Tuning a minibinder against a bacterial MarR-type protein

The target is a bacterial protein containing a MarR-type helix-turn-helix domain, and the sequence used here may be just one domain of it. The binding site is mostly helical, with some neighboring loops, and presents a mixture of charged, polar and nonpolar side chains. All the structures and binding effects described here are computed, and none has been measured.

Target sequence: MPRYERLQRLALRFPELDASAIETCITLLRASHDLSGAYEAHLGRHGLSMGRFMVLVRLLTTEDDDVERVSGLTPADLAESSGVSRATMTGLLDTLEKDALISREDHPEDRRMYTVRLTPKARQLIESVLPDHYRRIAALMAPLSEEERTTLRMLLAKVTSGLPLLKEP

Starting binder, 64 residues long: SLFAKVVLKVDDSDDRILLAIELLFKFPNEDEYPKYFKSKKEYRQFMSDAFDFLENPEEFLARQ

Folding the sequences together gives this model.
Amino acid sequence: MPRYERLQRLALRFPELDASAIETCITLLRASHDLSGAYEAHLGRHGLSMGRFMVLVRLLTTEDDDVERVSGLTPADLAESSGVSRATMTGLLDTLEKDALISREDHPEDRRMYTVRLTPKARQLIESVLPDHYRRIAALMAPLSEEERTTLRMLLAKVTSGLPLLKEP
Amino acid sequence: SLFAKVVLKVDDSDDRILLAIELLFKFPNEDEYPKYFKSKKEYRQFMSDAFDFLENPEEFLARQ
């Protein structure tokens, strides 16, 4: 029995079960899960995880911002922009430093703080990875027309606008 | 698998599906894996198994 038909049958037992809504959510969650897994596999060929990749790309972008280029980013800045705990970020940074992909500099105003920068090794790695990474994203999206991509973004925005309802007691 | 052990505690096939759906909504945030799983790999395998189960429950359980 196809999953949607089984969900419709379950809705007879549980009237609050909206089969179409559940089917759509499962489909969205699986797509996100499978996409993340494919990115991890691709990045793994370059010795990267998604977390390490995001840190290195974030640091690369500081070179295009005059303030961030001068001041640098702290582990707290990186954790906030990545949406992870400081403990998680500390672990990521420790491994990146061990692999010579970042360097730590003393913070100019607080000697217990550090700023983080890309090494030349990391810059070369990211610059070698990014063209292929972007080509793969383009290939993934190629079956969708520009109109379909715009509609998808709009539909996802409608779904995410409802997220506060899931967080209510 | 860990996922199979969890759902097989429930005898009814429909209740297994409802439990699998609940588990998907409980663990959507990859960063929460240390609270419930010993590694990111275990978390990702659990979620993959849940999706595979929901695609074809009978086939999934037959392979356990």

In the starting model, the binder's helix 2 lays Ile17, Leu18, Ile21 and Phe25 along a nonpolar strip formed by target Leu10, Phe14, Cys25, Ile26 and Leu29. Its helix 3 gathers Arg44, Met47, Ser48 and Phe51 around target His33, and acidic binder residues pair with target arginines. Each step makes substitutions in the running best, which begins as this design and is replaced only by a variant predicted to do better.

Step 1. Ile17 to Phe and Asp31 to Met together are predicted to boost binding. In helix 2, isoleucine rests against target Leu10 alone, whereas the larger ring also reaches Arg3, Arg6 and Leu7. In the loop after that helix, aspartate only grazes target Gly83 and Val84, while methionine settles against Val84. Binder Glu32 gains a hydrogen bond to the backbone of target Ser85, and binder Asp12 loses its salt bridge to target Arg13. Both substitutions plausibly bury more nonpolar surface, though their effects cannot be separated. Both enter the running best.

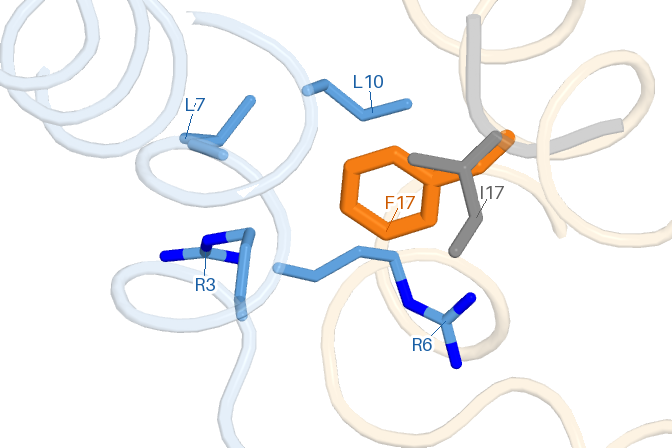
Ile17 to Phe, with the old side chain in gray, the new one in orange, and target Arg3, Arg6, Leu7 and Leu10 in blue. Only one of the repeated predictions is pictured each time, with dashes for its possible hydrogen bonds; the text goes by what most predictions agree on, which may be fewer bonds.

Step 2. With Ile21 to Val and Arg44 to Tyr, predicted affinity decreases. Valine is a carbon shorter than isoleucine and nearly loses touch with target Ile22 and Ile26. In helix 3, tyrosine spreads over target His33, Ser36, Gly37 and Glu40 but lacks arginine's hydrogen bond to the His33 backbone. Either loss could be responsible, and neither substitution is kept.

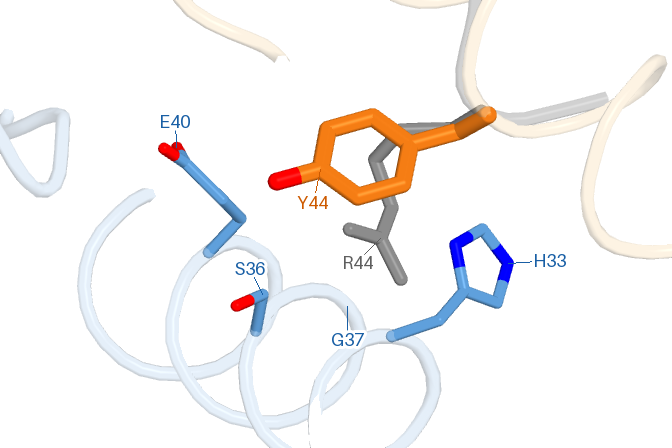
Arg44 to Tyr, beside target His33, Ser36, Gly37 and Glu40.

Step 3. Leu18 to Pro with Glu55 to Leu comes out behind in the prediction. Proline keeps contact with target Leu10 but not Phe14 and, lacking a backbone amide hydrogen, may distort helix 2. Nearby, binder Asp14 loses its salt bridges to target Arg6 and Arg9. In helix 3, the uncharged Leu55 cannot replace glutamate's salt bridges to target Arg3 and Arg30. Both changes have a plausible cost, and both are dropped.

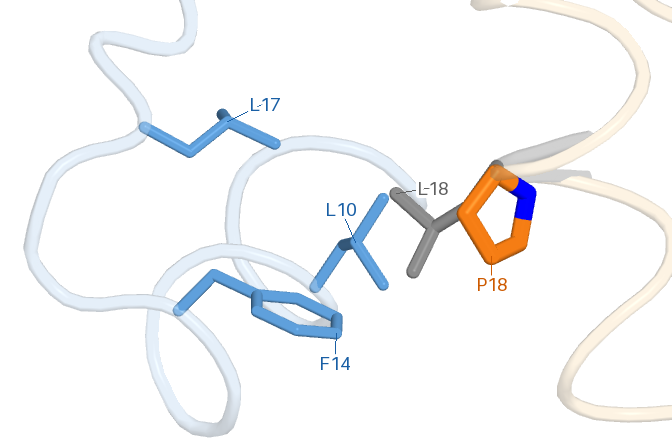
Leu18 to Pro, with target Leu10, Phe14 and Leu17.

Step 4. Glu58 to Asp is predicted to be harmless, leaving binding about the same. This helix 4 residue keeps its charge, but the shorter side chain gives up the salt bridge to target Arg6 and finds no lasting partner. That bridge probably contributes little, as is common when water competes for the charges. The running best retains Glu58.

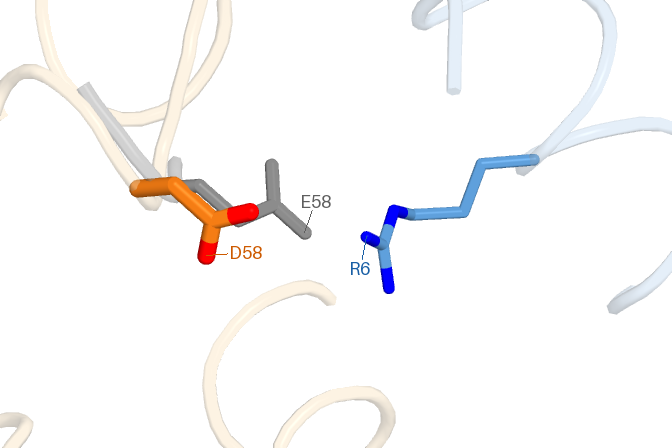
Glu58 to Asp, shown with target Arg6.

Step 5. Glu30 to Lys is expected to reduce affinity. The swap looks attractive, because the loop glutamate lies near the like charge of target Glu40, and lysine removes that repulsion while hydrogen bonding to target Ser36. However, binder Glu32 loses its bond to the backbone of target Ser85, so a disturbance along the loop may outweigh the local gain. Glu30 stays.

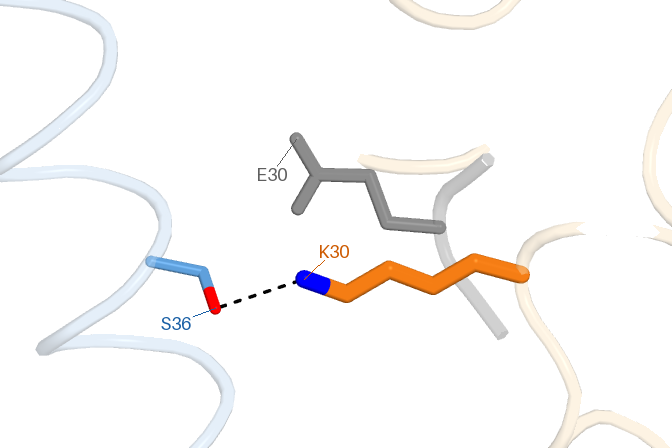
Glu30 to Lys, next to target Ser36.

Step 6. Leu24 to Lys and Glu55 to Ala together are predicted to be very harmful. In the running best, Leu24 of helix 2 leans on target Ile26, and Glu55 pairs with target Arg3 and Arg30. The variant cannot be placed reliably on the target, so its contacts are unknown. Bringing a charge to a nonpolar patch and removing an acid from beside arginines could each be costly. The pair is discarded.

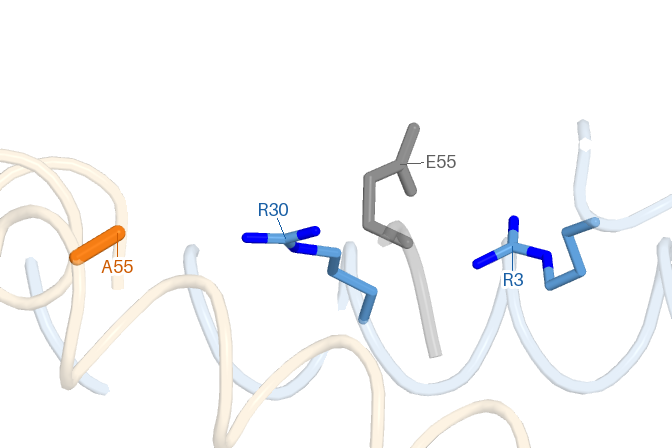
Glu55 to Ala near target Arg3 and Arg30, with the variant overlaid on the earlier design's pose.

Step 7. Lys40 to Leu is expected to enhance affinity. The helix 3 lysine forms a salt bridge with target Glu40, while leucine merely brushes target Glu40 and Ser49, so the local contacts do not explain the gain. The benefit may be indirect: binder Met31, Glu32 and Arg44 now fit against target Ser82, Thr88 and Ser36, respectively, which suggests a better seated binder. Leu40 joins the running best.

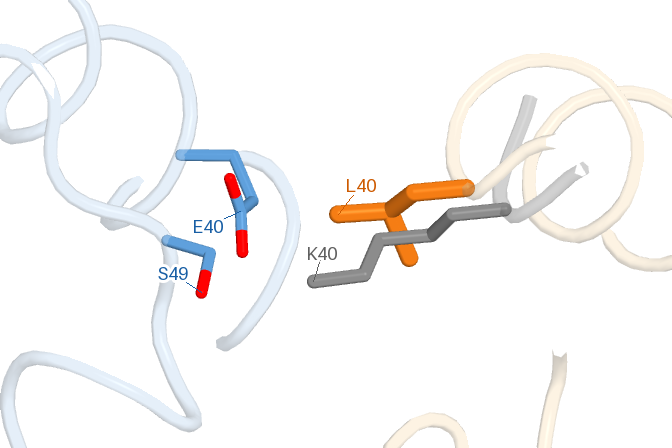
Lys40 to Leu, with target Glu40 and Ser49.

Step 8. On changing Leu24 to Thr, predicted affinity decreases sharply. Leucine lies against target Ile26, but the variant's position is too uncertain for contacts to be read. Threonine is shorter, more polar and less suited to a helix, so it could weaken both the nonpolar contact and helix 2 itself. This result and step 6 are consistent with a need for a sizeable hydrophobic residue here, and Leu24 remains.

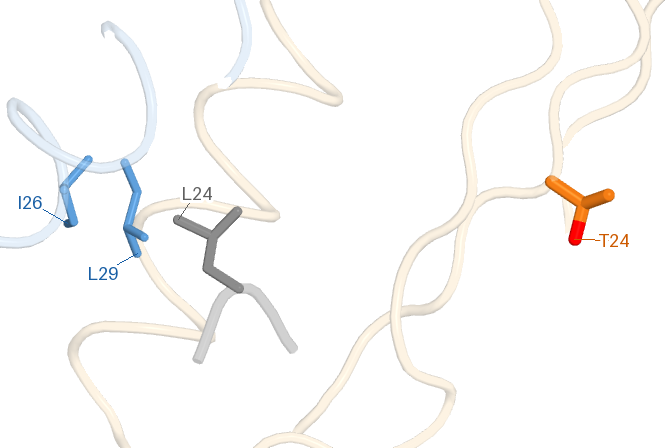
Leu24 to Thr near target Ile26 and Leu29, with the variant superimposed on the earlier design's pose.

Step 9. Arg44 to Ile is predicted to diminish binding. Arginine runs along target His33 and Ser36 and hydrogen bonds to the His33 backbone, whereas isoleucine only skims target His33 and Glu40. Binder Ser48 picks up a backbone hydrogen bond with His33, but this apparently cannot make up for arginine's reach and polar tip. The running best is unchanged.

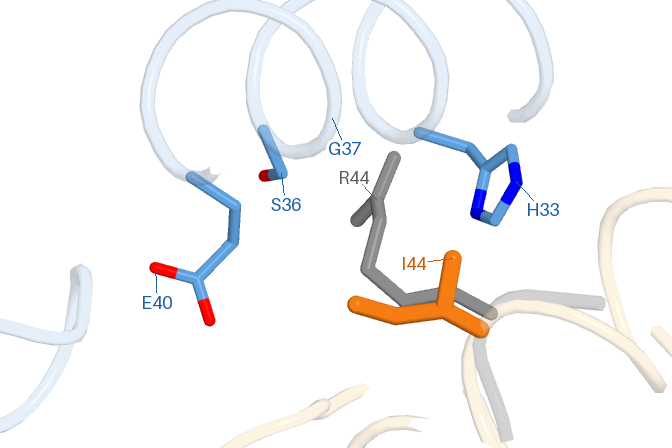
Arg44 to Ile, facing target His33, Ser36, Gly37 and Glu40.

Step 10. Met47 to Glu comes out far behind in the prediction. This helix 3 methionine hardly meets target His33, while glutamate both presses against it and hydrogen bonds to it. Elsewhere, though, binder Leu24 parts from target Ile26, and binder Glu32 from target Val84 and Ser85. The cost of partly burying a charge, or a resulting shift of the binder, may exceed the value of the new bond. Met47 is retained.

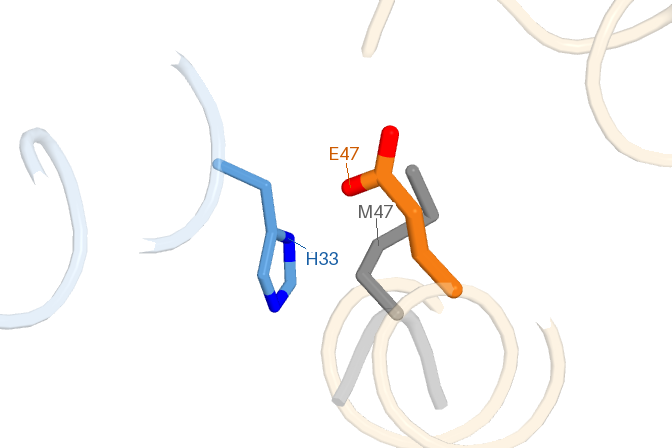
Met47 to Glu, alongside target His33.

Step 11. Glu32 to Gln is expected to reduce affinity greatly. The loop glutamate nestles against target Val84 and Thr88, hydrogen bonding to Thr88 and to the Ser85 backbone. Glutamine is almost the same size yet holds none of these contacts, and binder Asn29 also loses its bond to the backbone of target Gly83. The charged carboxylate, a stronger hydrogen bond acceptor than an amide, seems to anchor the loop. Glutamine is not adopted.

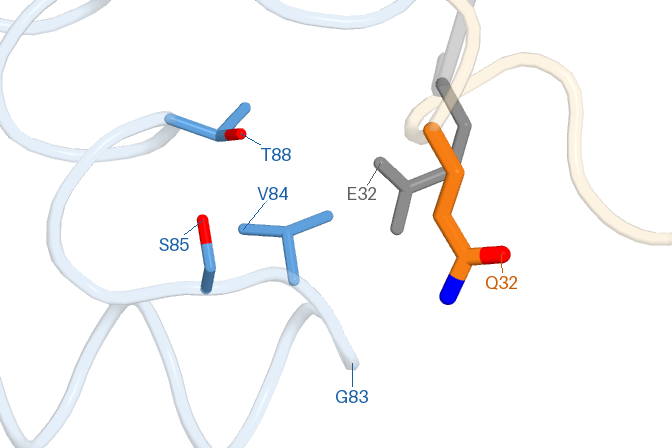
Glu32 to Gln, with target Gly83, Val84, Ser85 and Thr88.

Step 12. Glu32 to Met is predicted to diminish binding severely. Methionine offers length and nonpolar surface, but it cannot reproduce glutamate's hydrogen bonds and makes no persistent contact. Binder Asn29 again releases target Gly83, and binder Met31 leaves target Gly51 and Ser82. Since neither a polar nor a nonpolar neutral residue serves, the acid itself probably matters. Glu32 stays in place.

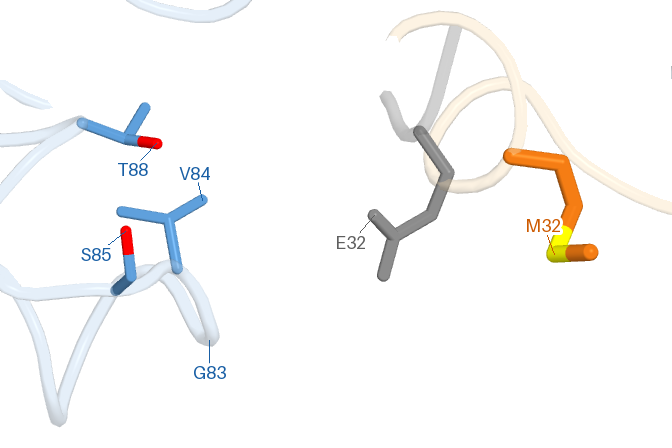
Glu32 to Met, opposite target Gly83, Val84, Ser85 and Thr88.

Step 13. Ser48 to His is predicted to be harmful. The small helix 3 serine hydrogen bonds to target His33, whereas the new histidine makes only glancing contact with it. Histidine can form hydrogen bonds too, but its ring probably does not fit the spacing that suits a hydroxyl. The running best keeps serine.

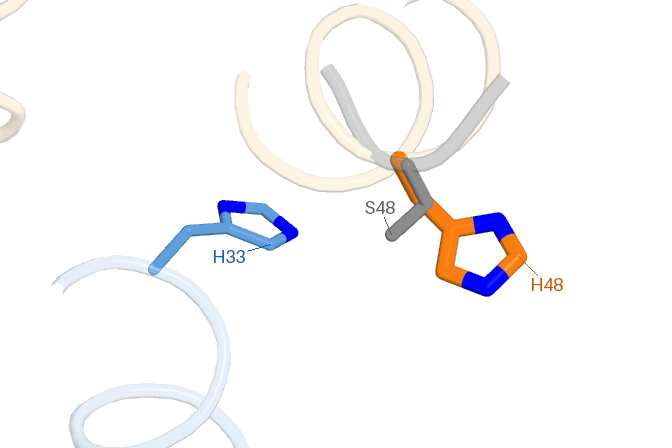
Ser48 to His, beside target His33.

Step 14. With Phe17 to Tyr and Asn29 to Glu, predicted affinity decreases steeply. Phenylalanine covers target Arg3, Arg6, Leu7 and Leu10, but tyrosine keeps only Arg6, perhaps because its hydroxyl is poorly accommodated near the leucines. In the loop, glutamate loses asparagine's bond to the backbone of target Gly83, and binder Met31 and Glu32 fit less closely against target Ser82 and Thr88. The blame cannot be divided, and both substitutions are set aside.

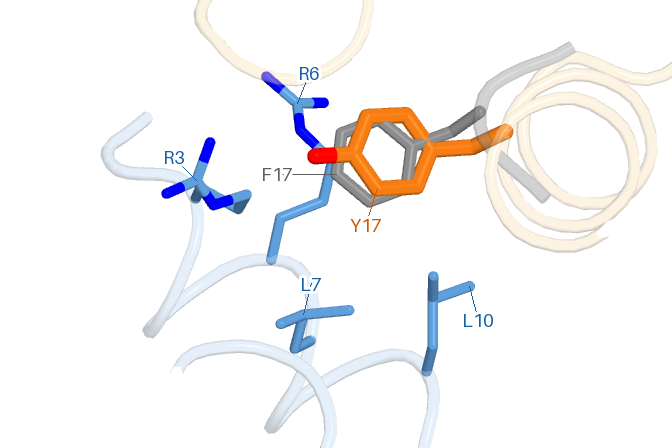
Phe17 to Tyr, among target Arg3, Arg6, Leu7 and Leu10.

Step 15. Asn29 to Asp with Ser48 to Ala comes out far behind in the prediction. Aspartate loses the bond to target Gly83, and alanine has no hydroxyl to offer target His33. Binder Met31 and Glu32 also lose part of their grip. If asparagine donates its hydrogen bond to a backbone carbonyl, neither acid tried at position 29 could stand in for it, although neither is tested alone. Asn29 and Ser48 both remain.

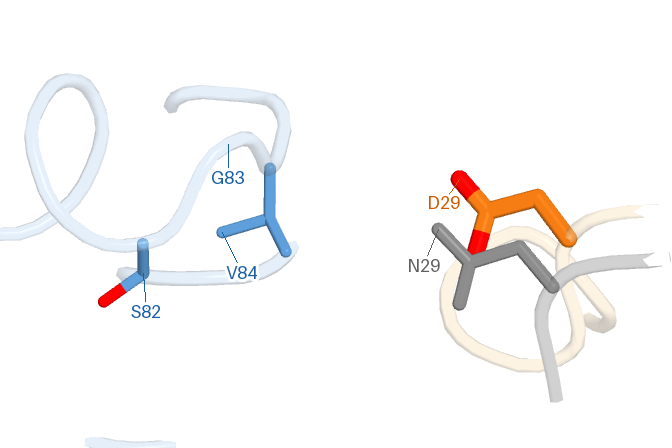
Asn29 to Asp, with target Ser82, Gly83 and Val84.

Step 16. Arg44 to Trp is expected to reduce affinity. The broad ring covers target His33, Ser36 and Gly37, but arginine's bond to the His33 backbone disappears, and binder Phe51 moves off target Ile26. Tyrosine, isoleucine and tryptophan all lack that bond in the models, suggesting that nonpolar contact is a poor replacement for it. Arg44 is kept.

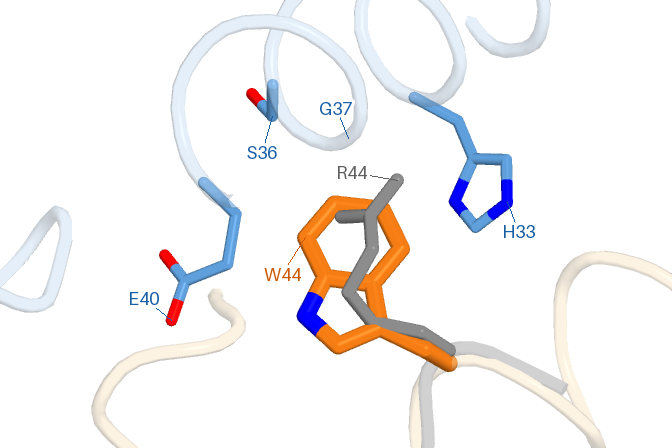
Arg44 to Trp, shown with target His33, Ser36, Gly37 and Glu40.

Step 17. With Phe51 to Leu and Asp52 to Tyr, predicted affinity increases. In helix 3, leucine keeps phenylalanine's contacts with target Arg30 and His33 but not Ile26 or Leu29. Tyrosine gives up aspartate's salt bridge to Arg30 and has no stable target partner. These local losses do not explain the result, so a modest resettling of the binder may be responsible. Binder Ser13 and Glu30 gain hydrogen bonds to target Arg6 and Ser36, respectively, and binder Phe25 reaches target Ile26. Meanwhile, binder Phe17 leaves target Leu10 and binder Glu58 releases target Arg6. Both substitutions are carried forward, with neither credited alone.

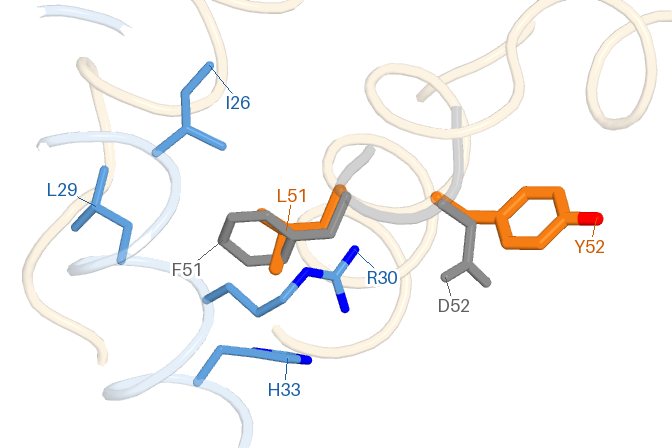
Phe51 to Leu and Asp52 to Tyr, with target Ile26, Leu29, Arg30 and His33.

The overall best design is the one from step 17, which comes out far ahead of the start in the prediction and has a confidently modelled interface. It carries Ile17 to Phe, Asp31 to Met, Lys40 to Leu, Phe51 to Leu and Asp52 to Tyr.

Final binder sequence: SLFAKVVLKVDDSDDRFLLAIELLFKFPNEMEYPKYFKSLKEYRQFMSDALYFLENPEEFLARQ

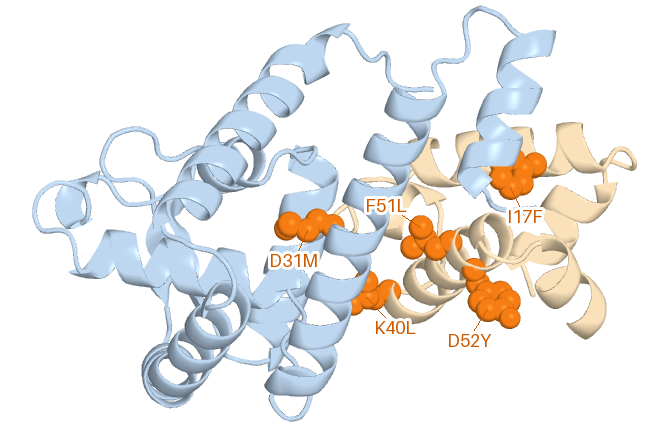
The whole final complex, with the target in pale blue, the binder in pale orange and the side chains that differ from the start as orange spheres.

Against this target, the predictions favor a hydrophobic face on binder helix 2, with Phe17, Leu18, Ile21, Leu24 and Phe25 covering the target's nonpolar strip from Leu7 to Leu29. Of these, Leu24 has the most direct support. In the following loop, they favor glutamate at position 32 to bond with target Ser85 and Thr88 and, on evidence from paired substitutions, asparagine at 29 and methionine at 31. Around target His33, they favor a long hydrogen bond donor at binder position 44, an uncharged methionine at 47 and a small hydroxyl at 48. Leucine is preferred to lysine at binder position 40, and Leu51 with Tyr52 is favored as a pair.

Binder Asp14 and Glu55 complement the target's arginines in the final model, while the salt bridges from binder positions 40, 52 and 58 appear dispensable. The predictions argue against polar residues at binder position 24, an acid at 47, a neutral residue at 32, lysine at 30 and probably proline within helix 2. They also disfavor gaining a local contact at the expense of the hydrogen bonds that hold the binder's loop to the target.